# Mutating an antibody Fv against a Micrococcales transcriptional regulator

The target was a transcriptional regulator from Micrococcales.

Target sequence: MSAELDPVIHSPVRLRLLGLLTSVDSLEFGLARDELGVSDSTLSQASAALEQAGYVKPTKRRVGRSTRAWLAITDDGLLALRAYVAAIHEITGL

Starting Fv, numbered sequentially along each chain: VH: EVQLQQSGTVLARPGASVKMSCEASGYSFILFLIHWLKKRPGQGLEWIGTIDTMNGKTSYNQRFKGKAKLTAVTSTSTAYMELSSLTNEDSAVYYCTRSRFVIYGGGKLDYWGQGTTLTVSS VL: DIQMTQTTSSLSASLGDRVTISCRASQDISNRLTWYQQKPDGTVKLLIYYANRLRSGVPSRFSGSGSGTDYSLTISNLEQEDVANYFCQQIYSLPLTFGGGTKLEIK

The predicted pose of the binder on its target:
Amino acid sequence: MSAELDPVIHSPVRLRLLGLLTSVDSLEFGLARDELGVSDSTLSQASAALEQAGYVKPTKRRVGRSTRAWLAITDDGLLALRAYVAAIHEITGL
Amino acid sequence: EVQLQQSGTVLARPGASVKMSCEASGYSFILFLIHWLKKRPGQGLEWIGTIDTMNGKTSYNQRFKGKAKLTAVTSTSTAYMELSSLTNEDSAVYYCTRSRFVIYGGGKLDYWGQGTTLTVSS
Amino acid sequence: DIQMTQTTSSLSASLGDRVTISCRASQDISNRLTWYQQKPDGTVKLLIYYANRLRSGVPSRFSGSGSGTDYSLTISNLEQEDVANYFCQQIYSLPLTFGGGTKLEIK
Repeated sequence: MSAELDPVIHSPVRLRLLGLLTSVDSLEFGLARDELGVSDSTLSQASAALEQAGYVKPTKRRVGRSTRAWLAITDDGLLALRAYVAAIHEITGL
Repeated sequence: EVQLQQSGTVLARPGASVKMSCEASGYSFILFLIHWLKKRPGQGLEWIGTIDTMNGKTSYNQRFKGKAKLTAVTSTSTAYMELSSLTNEDSAVYYCTRSRFVIYGGGKLDYWGQGTTLTVSS
Repeated sequence: DIQMTQTTSSLSASLGDRVTISCRASQDISNRLTWYQQKPDGTVKLLIYYANRLRSGVPSRFSGSGSGTDYSLTISNLEQEDVANYFCQQIYSLPLTFGGGTKLEIK
């Protein structure tokens, strides 16, 4: 039995990113950056950590002459986020 | 293909109870919440409640506490709603629909069942 | 509870027209606004979420706009298949609440 917080999710930026991605099928990187109010490098680091854990899947899509990154939460990411929220509730009593 | 298949039309008498179903296919049932909505002629939709299909936890609109009971069976990917102590005011079309888990508020309702018509008459 | 209001209950327009359907929330819902289409056969489809984001597969002649308490759905180049009831929903807080709908007809 453990009310441990997933260290990959336990970060302000990574938690906010996962929460944002639950509400959409996928989201362009720039829109996610603007919504979260962070730099490109901060979002890139957060998304890479989540991708390595299997919680986020990036894809590339060609828009005109440029290639744009899109982010989506995976099924594993959804399950991990649900477990994280349950752990927070247990720890805080809320 | 994602599909929510609802049970057929129900004719009931006042005071009775009815249990209707919403069978899901084409996706992982436990990853989505199931919501139930009521639509009466000439009125907007009302949210009845939501069931978390993974753990069976429910959230009800205060107006429907005691009226509606939501359950789910993961082995058959089916959600159920039981309406009790039926009156004429319960005559409506009832929808099931899904959304992803969200931390706060609600999620978009991306797939809907076809609706179940309930008619309560003496 | 957050009340969602669509003051226009029905709307008639001609093929090729541009129509705008309004939806107002009783408080700021921070763009947590969805639009749905219900066809005459009863089928319901999600059109737009987060006020202005078009669901994949929805024709680009549909667009959403607005912020705060005031939101709109715009349909350009109206087609016969657009005959439907259009309603908004807030997903900001529980209980989830819906607009009363706007029925669109072709004259």

All structures and outcomes here were computed predictions, and none was confirmed by experiment.

## VH Asp110Tyr

Asp110Tyr, in CDR-H3 of VH, made a much poorer predicted binder than the starting Fv, which remained the working design. The aspartate had no steady contact with the target, and the mutant could not be placed with confidence. No lost contact explained the result, though trading a small acid for a large ring may have unsettled the loop in this sequence context.

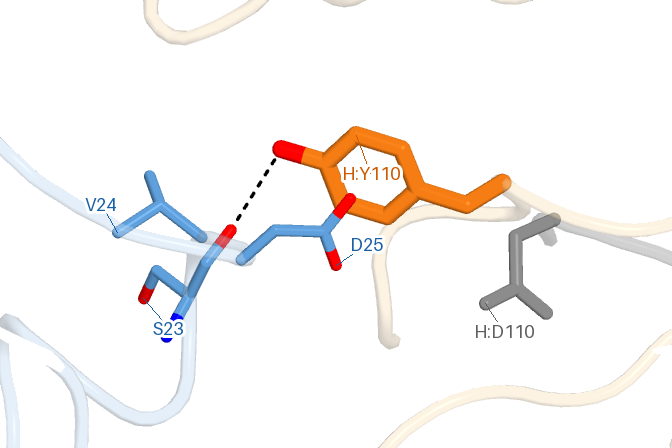
VH Asp110Tyr is shown near target Ser23, Val24 and Asp25, with the old side chain gray, the new one orange and the target residues blue. These views use one predicted model apiece and draw its polar contacts as dashes; the text counts only contacts that most of the models share.

## VH Asp52Ser/VL Tyr49Ser

The calculation strongly disfavored VH Asp52Ser/VL Tyr49Ser, and the pair was dropped. In the working design, Asp52 of CDR-H2 formed a salt bridge with target Arg82, while Tyr49 of the VL framework lay against target Val24. The mutant had no reliable binding mode. Serine offers neither a charge nor a broad nonpolar face, so either mutation could have been responsible.

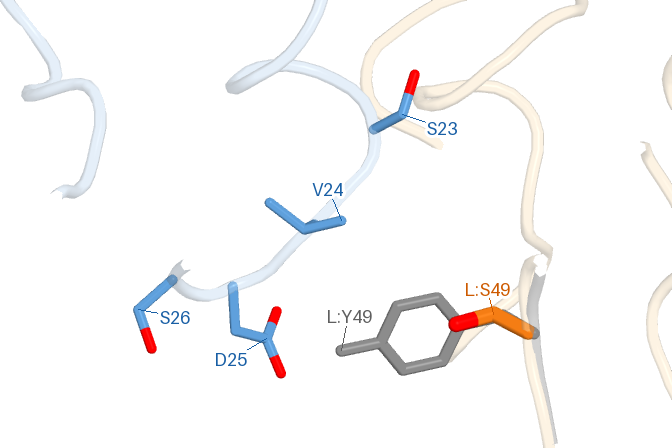
VL Tyr49Ser is shown by target Ser23 to Ser26, with the mutant superimposed on the earlier pose.

## VH Asp52Trp/VL Tyr49Trp

With VH Asp52Trp/VL Tyr49Trp, the modelled interaction got far weaker, and neither mutation was kept. Tryptophan left an aromatic ring available for target Val24, but it added bulk at both sites and removed the acid facing target Arg82. No dependable complex emerged to distinguish crowding from loss of charge.

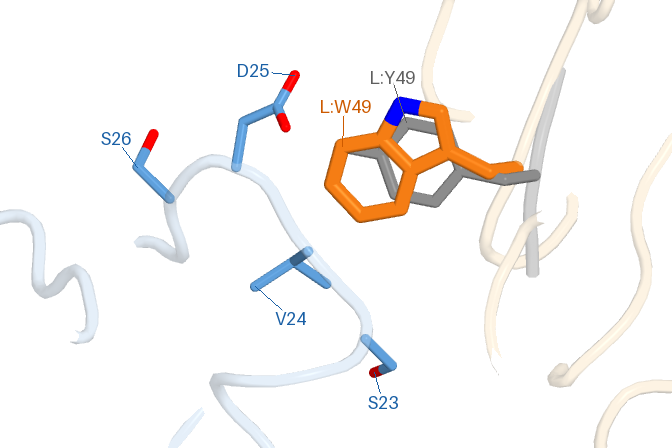
VL Tyr49Trp appears with target Ser23, Val24, Asp25 and Ser26.

## VH Lys108Ser

VH Lys108Ser left predicted binding essentially unchanged and was not adopted. This CDR-H3 lysine had hydrogen-bonded to the backbone of target Ser23 and formed a salt bridge with target Asp25. The serine only grazed Ser23, but VL Arg55 picked up a salt bridge to Asp25. That replacement partner probably explained why the lysine could be spared.

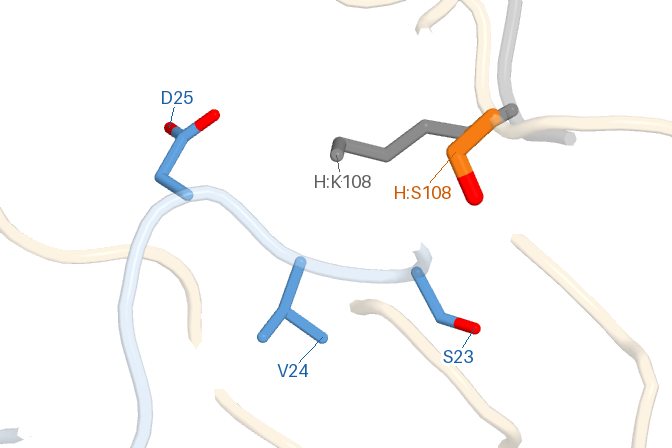
VH Lys108Ser is drawn beside target Ser23, Val24 and Asp25.

## VH Asp52Tyr

The VH Asp52Tyr mutant was expected to be a much weaker binder, so the aspartate stayed. A neutral ring could not reproduce the salt bridge to target Arg82, and the Fv's placement became uncertain. Here the mutation stood alone, and together with the serine and tryptophan double mutants it suggested that a compact acid mattered at this position.

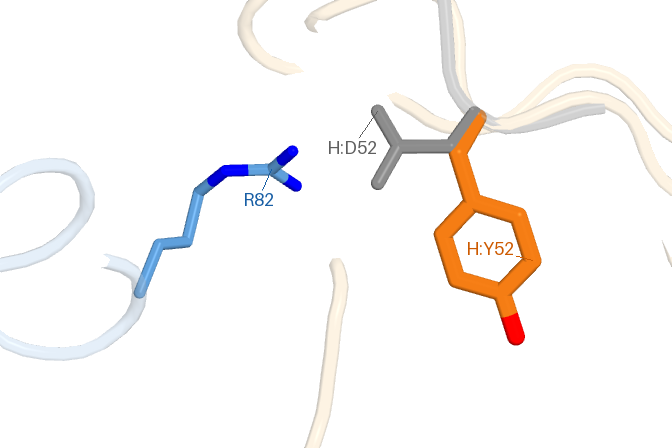
VH Asp52Tyr is shown with target Arg82, the mutant overlaid on the earlier pose.

## VH Arg100Asp

The predicted effect of VH Arg100Asp was strongly negative, and the mutant was discarded. From CDR-H3, the arginine had hydrogen-bonded to the target backbone at Leu21 and Val24 and rested against target Leu78. No credible complex was found with aspartate. Being short and negative, it presumably could neither reach the backbone carbonyls nor donate hydrogen bonds to them.

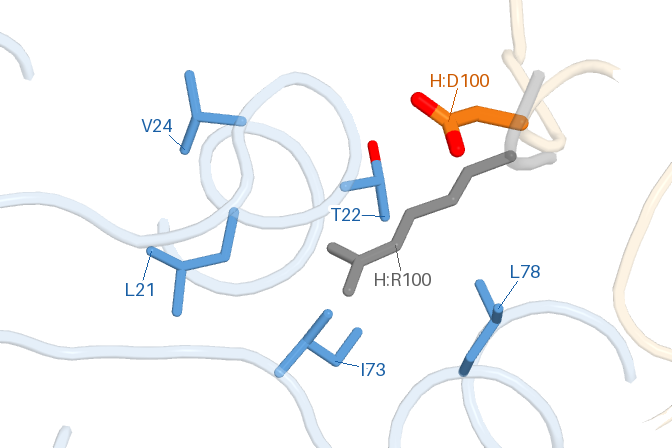
VH Arg100Asp is seen among target Leu21, Thr22, Val24, Ile73 and Leu78.

## VH Arg100Tyr

VH Arg100Tyr gave a far poorer predicted binder and left the working design as it was. Tyrosine might in principle have covered target Leu78, but the mutant had no well-defined position on the target. A rigid ring with one hydroxyl was probably a poor substitute for a flexible cation bonding to the target backbone at Leu21 and Val24.

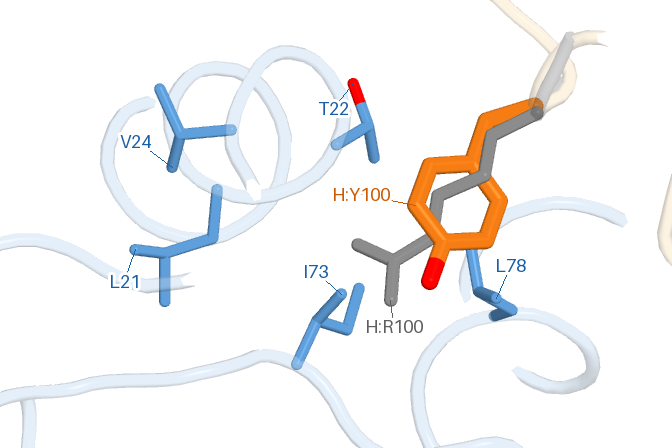
VH Arg100Tyr is drawn with target Leu21, Thr22, Val24, Ile73 and Leu78.

## VH Arg100Asp/VL Tyr50Leu

VH Arg100Asp/VL Tyr50Leu was heavily disfavored by the calculation and set aside. Tyr50, in CDR-L2, had made no consistent target contact, whereas the arginine had held the target backbone. The mutant could not be docked reliably. Since Arg100Asp alone had done the same, little could be learned about the leucine beyond its failure to rescue the complex.

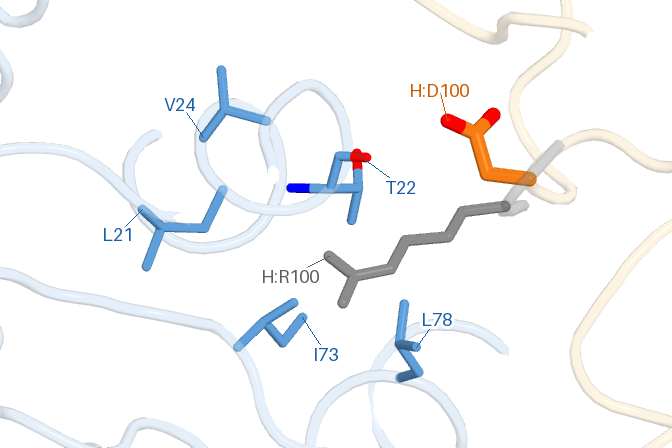
VH Arg100Asp from the double mutant appears with target Leu21, Thr22, Val24, Ile73 and Leu78.

## VH Asn55Asp

The predicted effect of VH Asn55Asp was neutral, and the asparagine was retained. This CDR-H2 residue had only brushed target Arg82, and the aspartate made no lasting target contact. An extra acid near the arginine apparently added nothing without the geometry for a salt bridge.

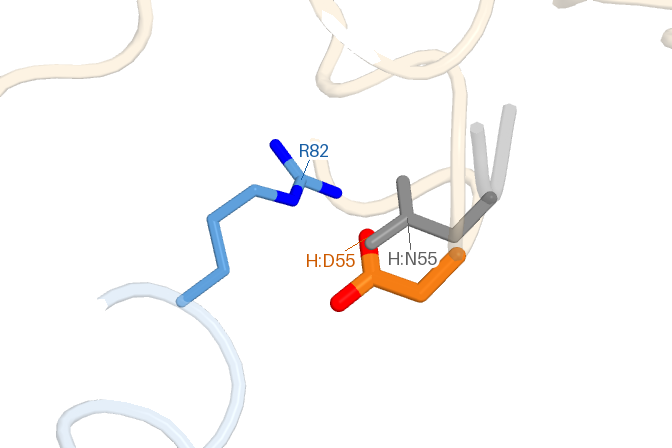
VH Asn55Asp is shown near target Arg82.

## VH Leu31Ile

With VH Leu31Ile, in CDR-H1, the modelled interaction was about as strong as before, so leucine stayed. Both isomers sat against target Asp75 and Leu79, although the mutant lost the contact between VH Ile103 and target Leu81. The site seemed to accept either branching pattern in an aliphatic side chain of this size.

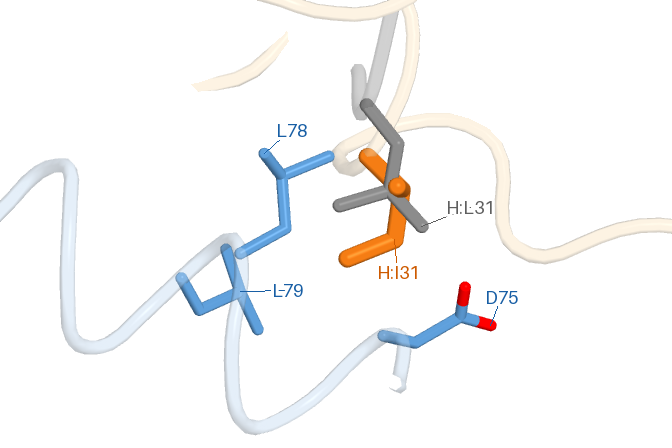
VH Leu31Ile is drawn beside target Asp75, Leu78 and Leu79.

## VH Phe32Tyr

VH Phe32Tyr made a better predicted binder and became the working design. Neither ring at this CDR-H1 position touched the target consistently, so the contacts did not account for the gain. The added hydroxyl may have suited a partly exposed site or helped to organize the neighboring loops.

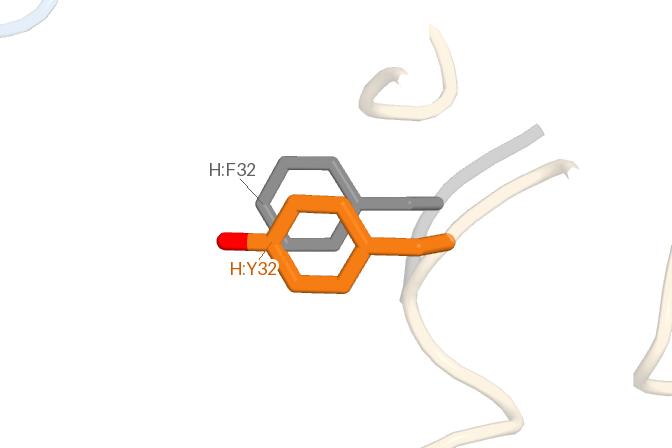
VH Phe32Tyr is shown alone, with no target residue close enough to draw.

## VH Ile103Phe/Asp110Tyr

The calculation favored VH Ile103Phe/Asp110Tyr, and both mutations joined Tyr32 in the working design. In CDR-H3, Ile103 had touched target Leu81, whereas phenylalanine spread along that helix over Leu81, Arg82 and Val85. VH Tyr110, unlike the aspartate, lay against target Asp25 and hydrogen-bonded to it.

The Fv also shifted. VH Tyr32 gained a hydrogen bond to target Asp75, VH Met54 reached target Leu79, and VH Arg100 lost its bond to the target backbone at Val24 while gaining one at Ile73. Asp110Tyr alone had been strongly disfavored in the starting Fv, so Phe103, Tyr32 or the new orientation may have allowed it to fit. The gain could not be assigned to either mutation separately.

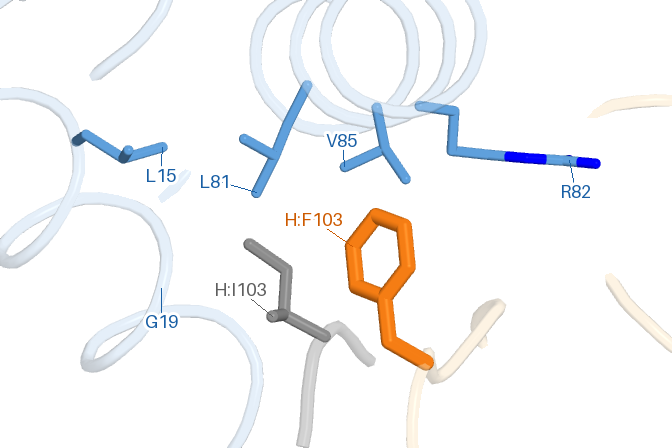
VH Ile103Phe is seen with target Leu15, Gly19, Leu81, Arg82 and Val85.

## VH Tyr110Phe/VL Tyr49Asn

VH Tyr110Phe/VL Tyr49Asn was expected to bind far more weakly than the new working design and was not kept. Both tyrosines had converged on target Asp25, with VL Tyr49 covering Val24 and Asp25 and hydrogen-bonding to the latter's backbone. The mutations removed the hydroxyl from one and the ring from the other, and no trustworthy complex remained. Either loss could have loosened the hold on this target loop.

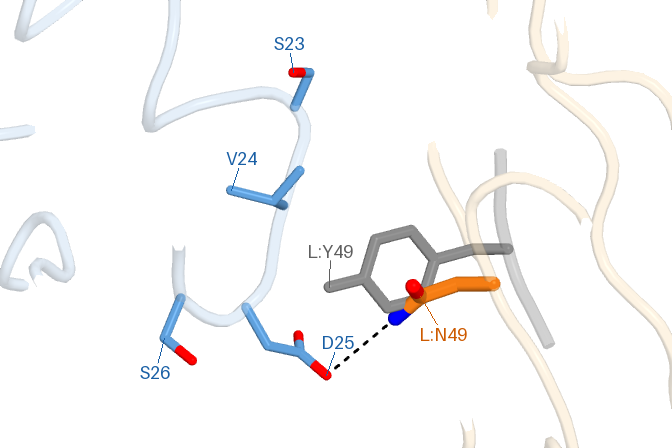
VL Tyr49Asn is drawn alongside target Ser23 to Ser26.

## VH Arg100Lys

The modelled interaction got much weaker with VH Arg100Lys, and the working design kept its arginine. By now that residue bonded to the backbone of target Ile73, paired with target Asp75 and leaned on target Leu78. Lysine kept the Leu78 contact but otherwise turned to target Thr22 and the Val24 backbone.

As the Fv moved, VH Tyr32 met target Leu78, and both VH Lys108 and VL Tyr50 gained contacts with target Ser23. However, VH Met54 left target Leu79, VH Phe103 left target Leu81, and VH Lys108 lost its salt bridge to target Asp25. The losses apparently outweighed the gains, even though the charge was conserved.

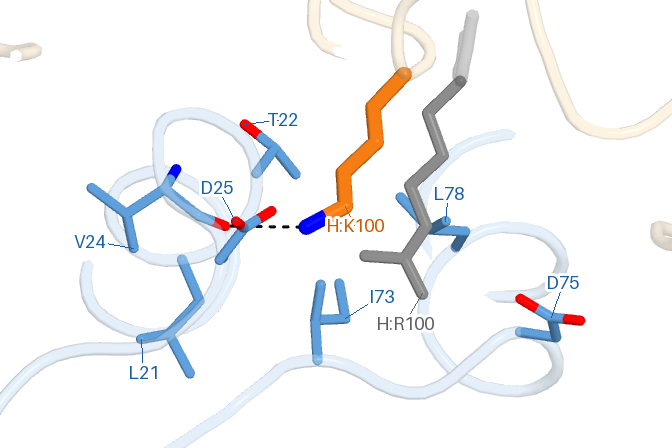
VH Arg100Lys appears among target Leu21, Thr22, Val24, Asp25, Ile73, Asp75 and Leu78.

## VH Phe101Pro/VL Tyr49Phe

VH Phe101Pro/VL Tyr49Phe had a large negative predicted effect and went no further. VH Phe101 had rested on target Arg82, and VL Tyr49 had engaged target Val24 and Asp25. Proline removes the aromatic face and constrains the backbone, while phenylalanine lacks tyrosine's hydrogen-bonding hydroxyl. Both were plausible causes, but the mutant's binding mode was too uncertain to interpret.

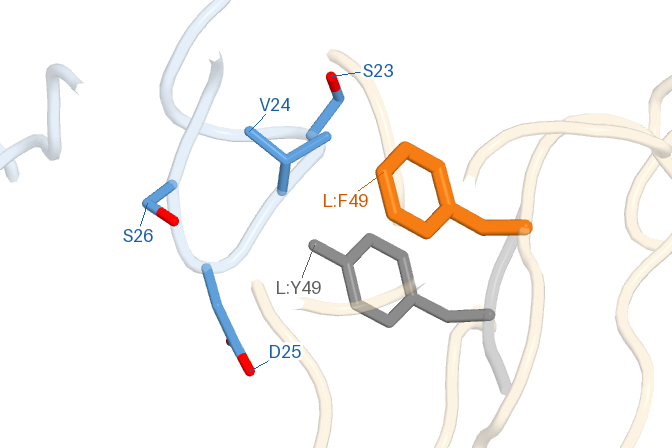
VL Tyr49Phe is shown next to target Ser23 to Ser26.

## VH Met54Gln/Asn55Glu

The VH Met54Gln/Asn55Glu mutant was a much poorer predicted binder and was dropped. In CDR-H2, Met54 had lain across target Leu79 and Arg82, while Asn55 scarcely reached that arginine. The mutant found no convincing placement. A polar amide may have suited the leucine surface badly, but the earlier tolerance of aspartate at VH position 55 did not clear the longer glutamate.

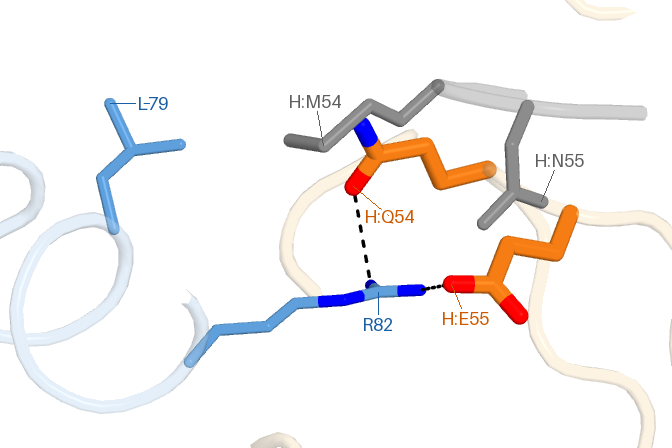
VH Met54Gln/Asn55Glu is drawn with target Leu79 and Arg82.

## VH Phe101Leu/Phe103Leu

VH Phe101Leu/Phe103Leu was sharply disfavored by the calculation, so both rings stayed. Between them they had covered target Leu81, Arg82 and Val85, and with leucines the complex could not be modelled confidently. Hydrophobicity alone seemed insufficient, and at least one position probably needed a broad, flat side chain.

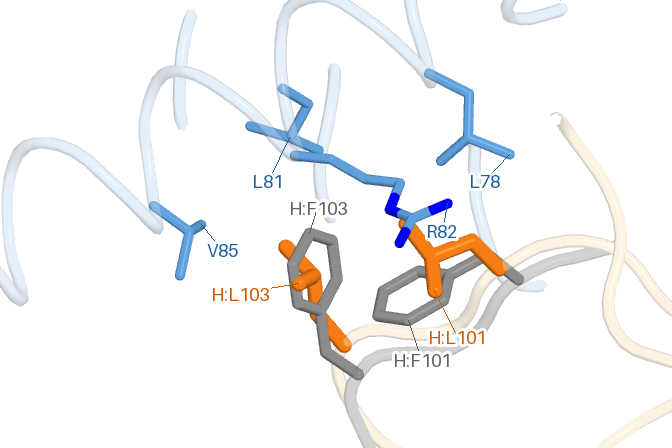
VH Phe101Leu/Phe103Leu is superimposed on the earlier pose beside target Leu78, Leu81, Arg82 and Val85.

## VH Arg100Lys/Lys108Ser

VH Arg100Lys/Lys108Ser was expected to be a stronger binder and became the working design. The arginine's bonds to target Ile73 and Asp75 gave way to lysine hydrogen bonds with the target backbone at Leu21, Val24 and Asp25, while the lysine's chain nestled against target Thr22, Ile73 and Leu78. VH position 108 lost its salt bridge to target Asp25, but the serine made a main-chain hydrogen bond with the backbone of target Ser23.

The Fv shifted, bringing VH Tyr32 onto target Leu78 and VH Tyr110 onto target Val24, and the Tyr110 hydrogen bond moved to the backbone of target Asp25. VH Met54 lost touch with target Leu79, as did VH Phe103 with target Arg82.

Arg100Lys alone had been strongly disfavored in the same background, and Lys108Ser had been neutral in the starting Fv, so the mutations appeared to cooperate. The smaller residue at VH position 108 may have let Lys100 settle more fully among the target's carbonyls.

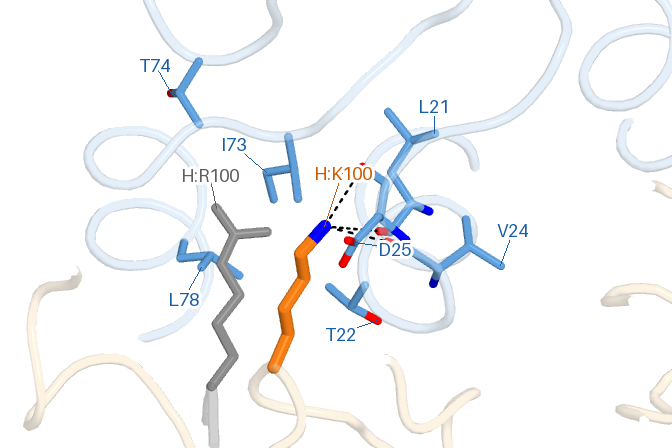
VH Arg100Lys from the double mutant is shown with target Leu21, Thr22, Val24, Asp25, Ile73, Thr74 and Leu78.

## The resulting Fv

The best design carried VH Phe32Tyr/Arg100Lys/Ile103Phe/Lys108Ser/Asp110Tyr with VL unchanged. It was a far better predicted binder than the starting Fv, and its interface was modelled with confidence.

Its sequence was: VH: EVQLQQSGTVLARPGASVKMSCEASGYSFILYLIHWLKKRPGQGLEWIGTIDTMNGKTSYNQRFKGKAKLTAVTSTSTAYMELSSLTNEDSAVYYCTRSKFVFYGGGSLYYWGQGTTLTVSS VL: DIQMTQTTSSLSASLGDRVTISCRASQDISNRLTWYQQKPDGTVKLLIYYANRLRSGVPSRFSGSGSGTDYSLTISNLEQEDVANYFCQQIYSLPLTFGGGTKLEIK

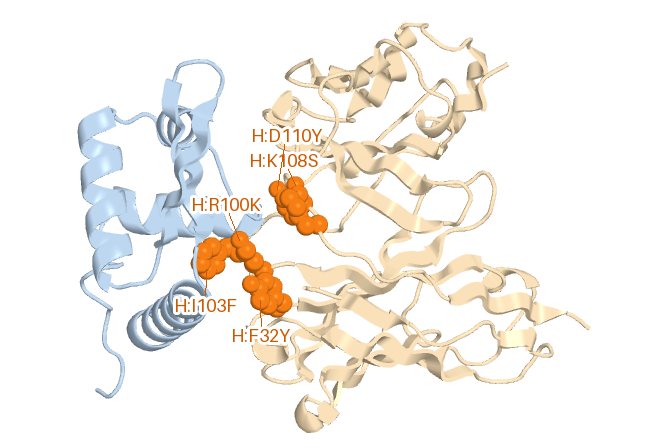
The whole complex is shown with the target pale blue, the Fv pale orange and the side chains that differ from the start as orange spheres.

## What this target wanted from a binder

The predictions favored a CDR-H3 that bridged the target's Leu21 to Asp25 segment and its helix from Asp75 to Val85. VH position 100 called for a long, flexible cation able to bond to the target backbone. Arginine served, and lysine surpassed it only alongside the small VH Ser108. Aromatic rings at VH 101 and 103 covered target Leu81, Arg82 and Val85, while VH Tyr110, favored only in the company of Tyr32 and Phe103, engaged target Val24 and Asp25.

Along the helix, the calculation preferred an acid at VH 52 for target Arg82, accepted leucine or isoleucine at VH 31, and favored tyrosine at VH 32, which ended up sharing target Asp75 with VH Ser28. VH Met54 added packing on target Arg82, and VH Val102 on target Thr22. From VL, Arg32 paired with target Glu35, Tyr50 covered target Val24, Leu31 and Glu35, and Arg53 touched target Leu31, although none of these VL contacts was tested individually.

The predictions argued against removing the acid at VH 52 or putting aspartate or tyrosine at VH 100. On evidence from double mutants only, they also disfavored replacing both CDR-H3 phenylalanines with leucine, introducing VH Met54Gln/Asn55Glu, and altering VL Tyr49. Within CDR-H3 they favored combinations, since two mutations that were strongly disfavored alone both belonged to the best design.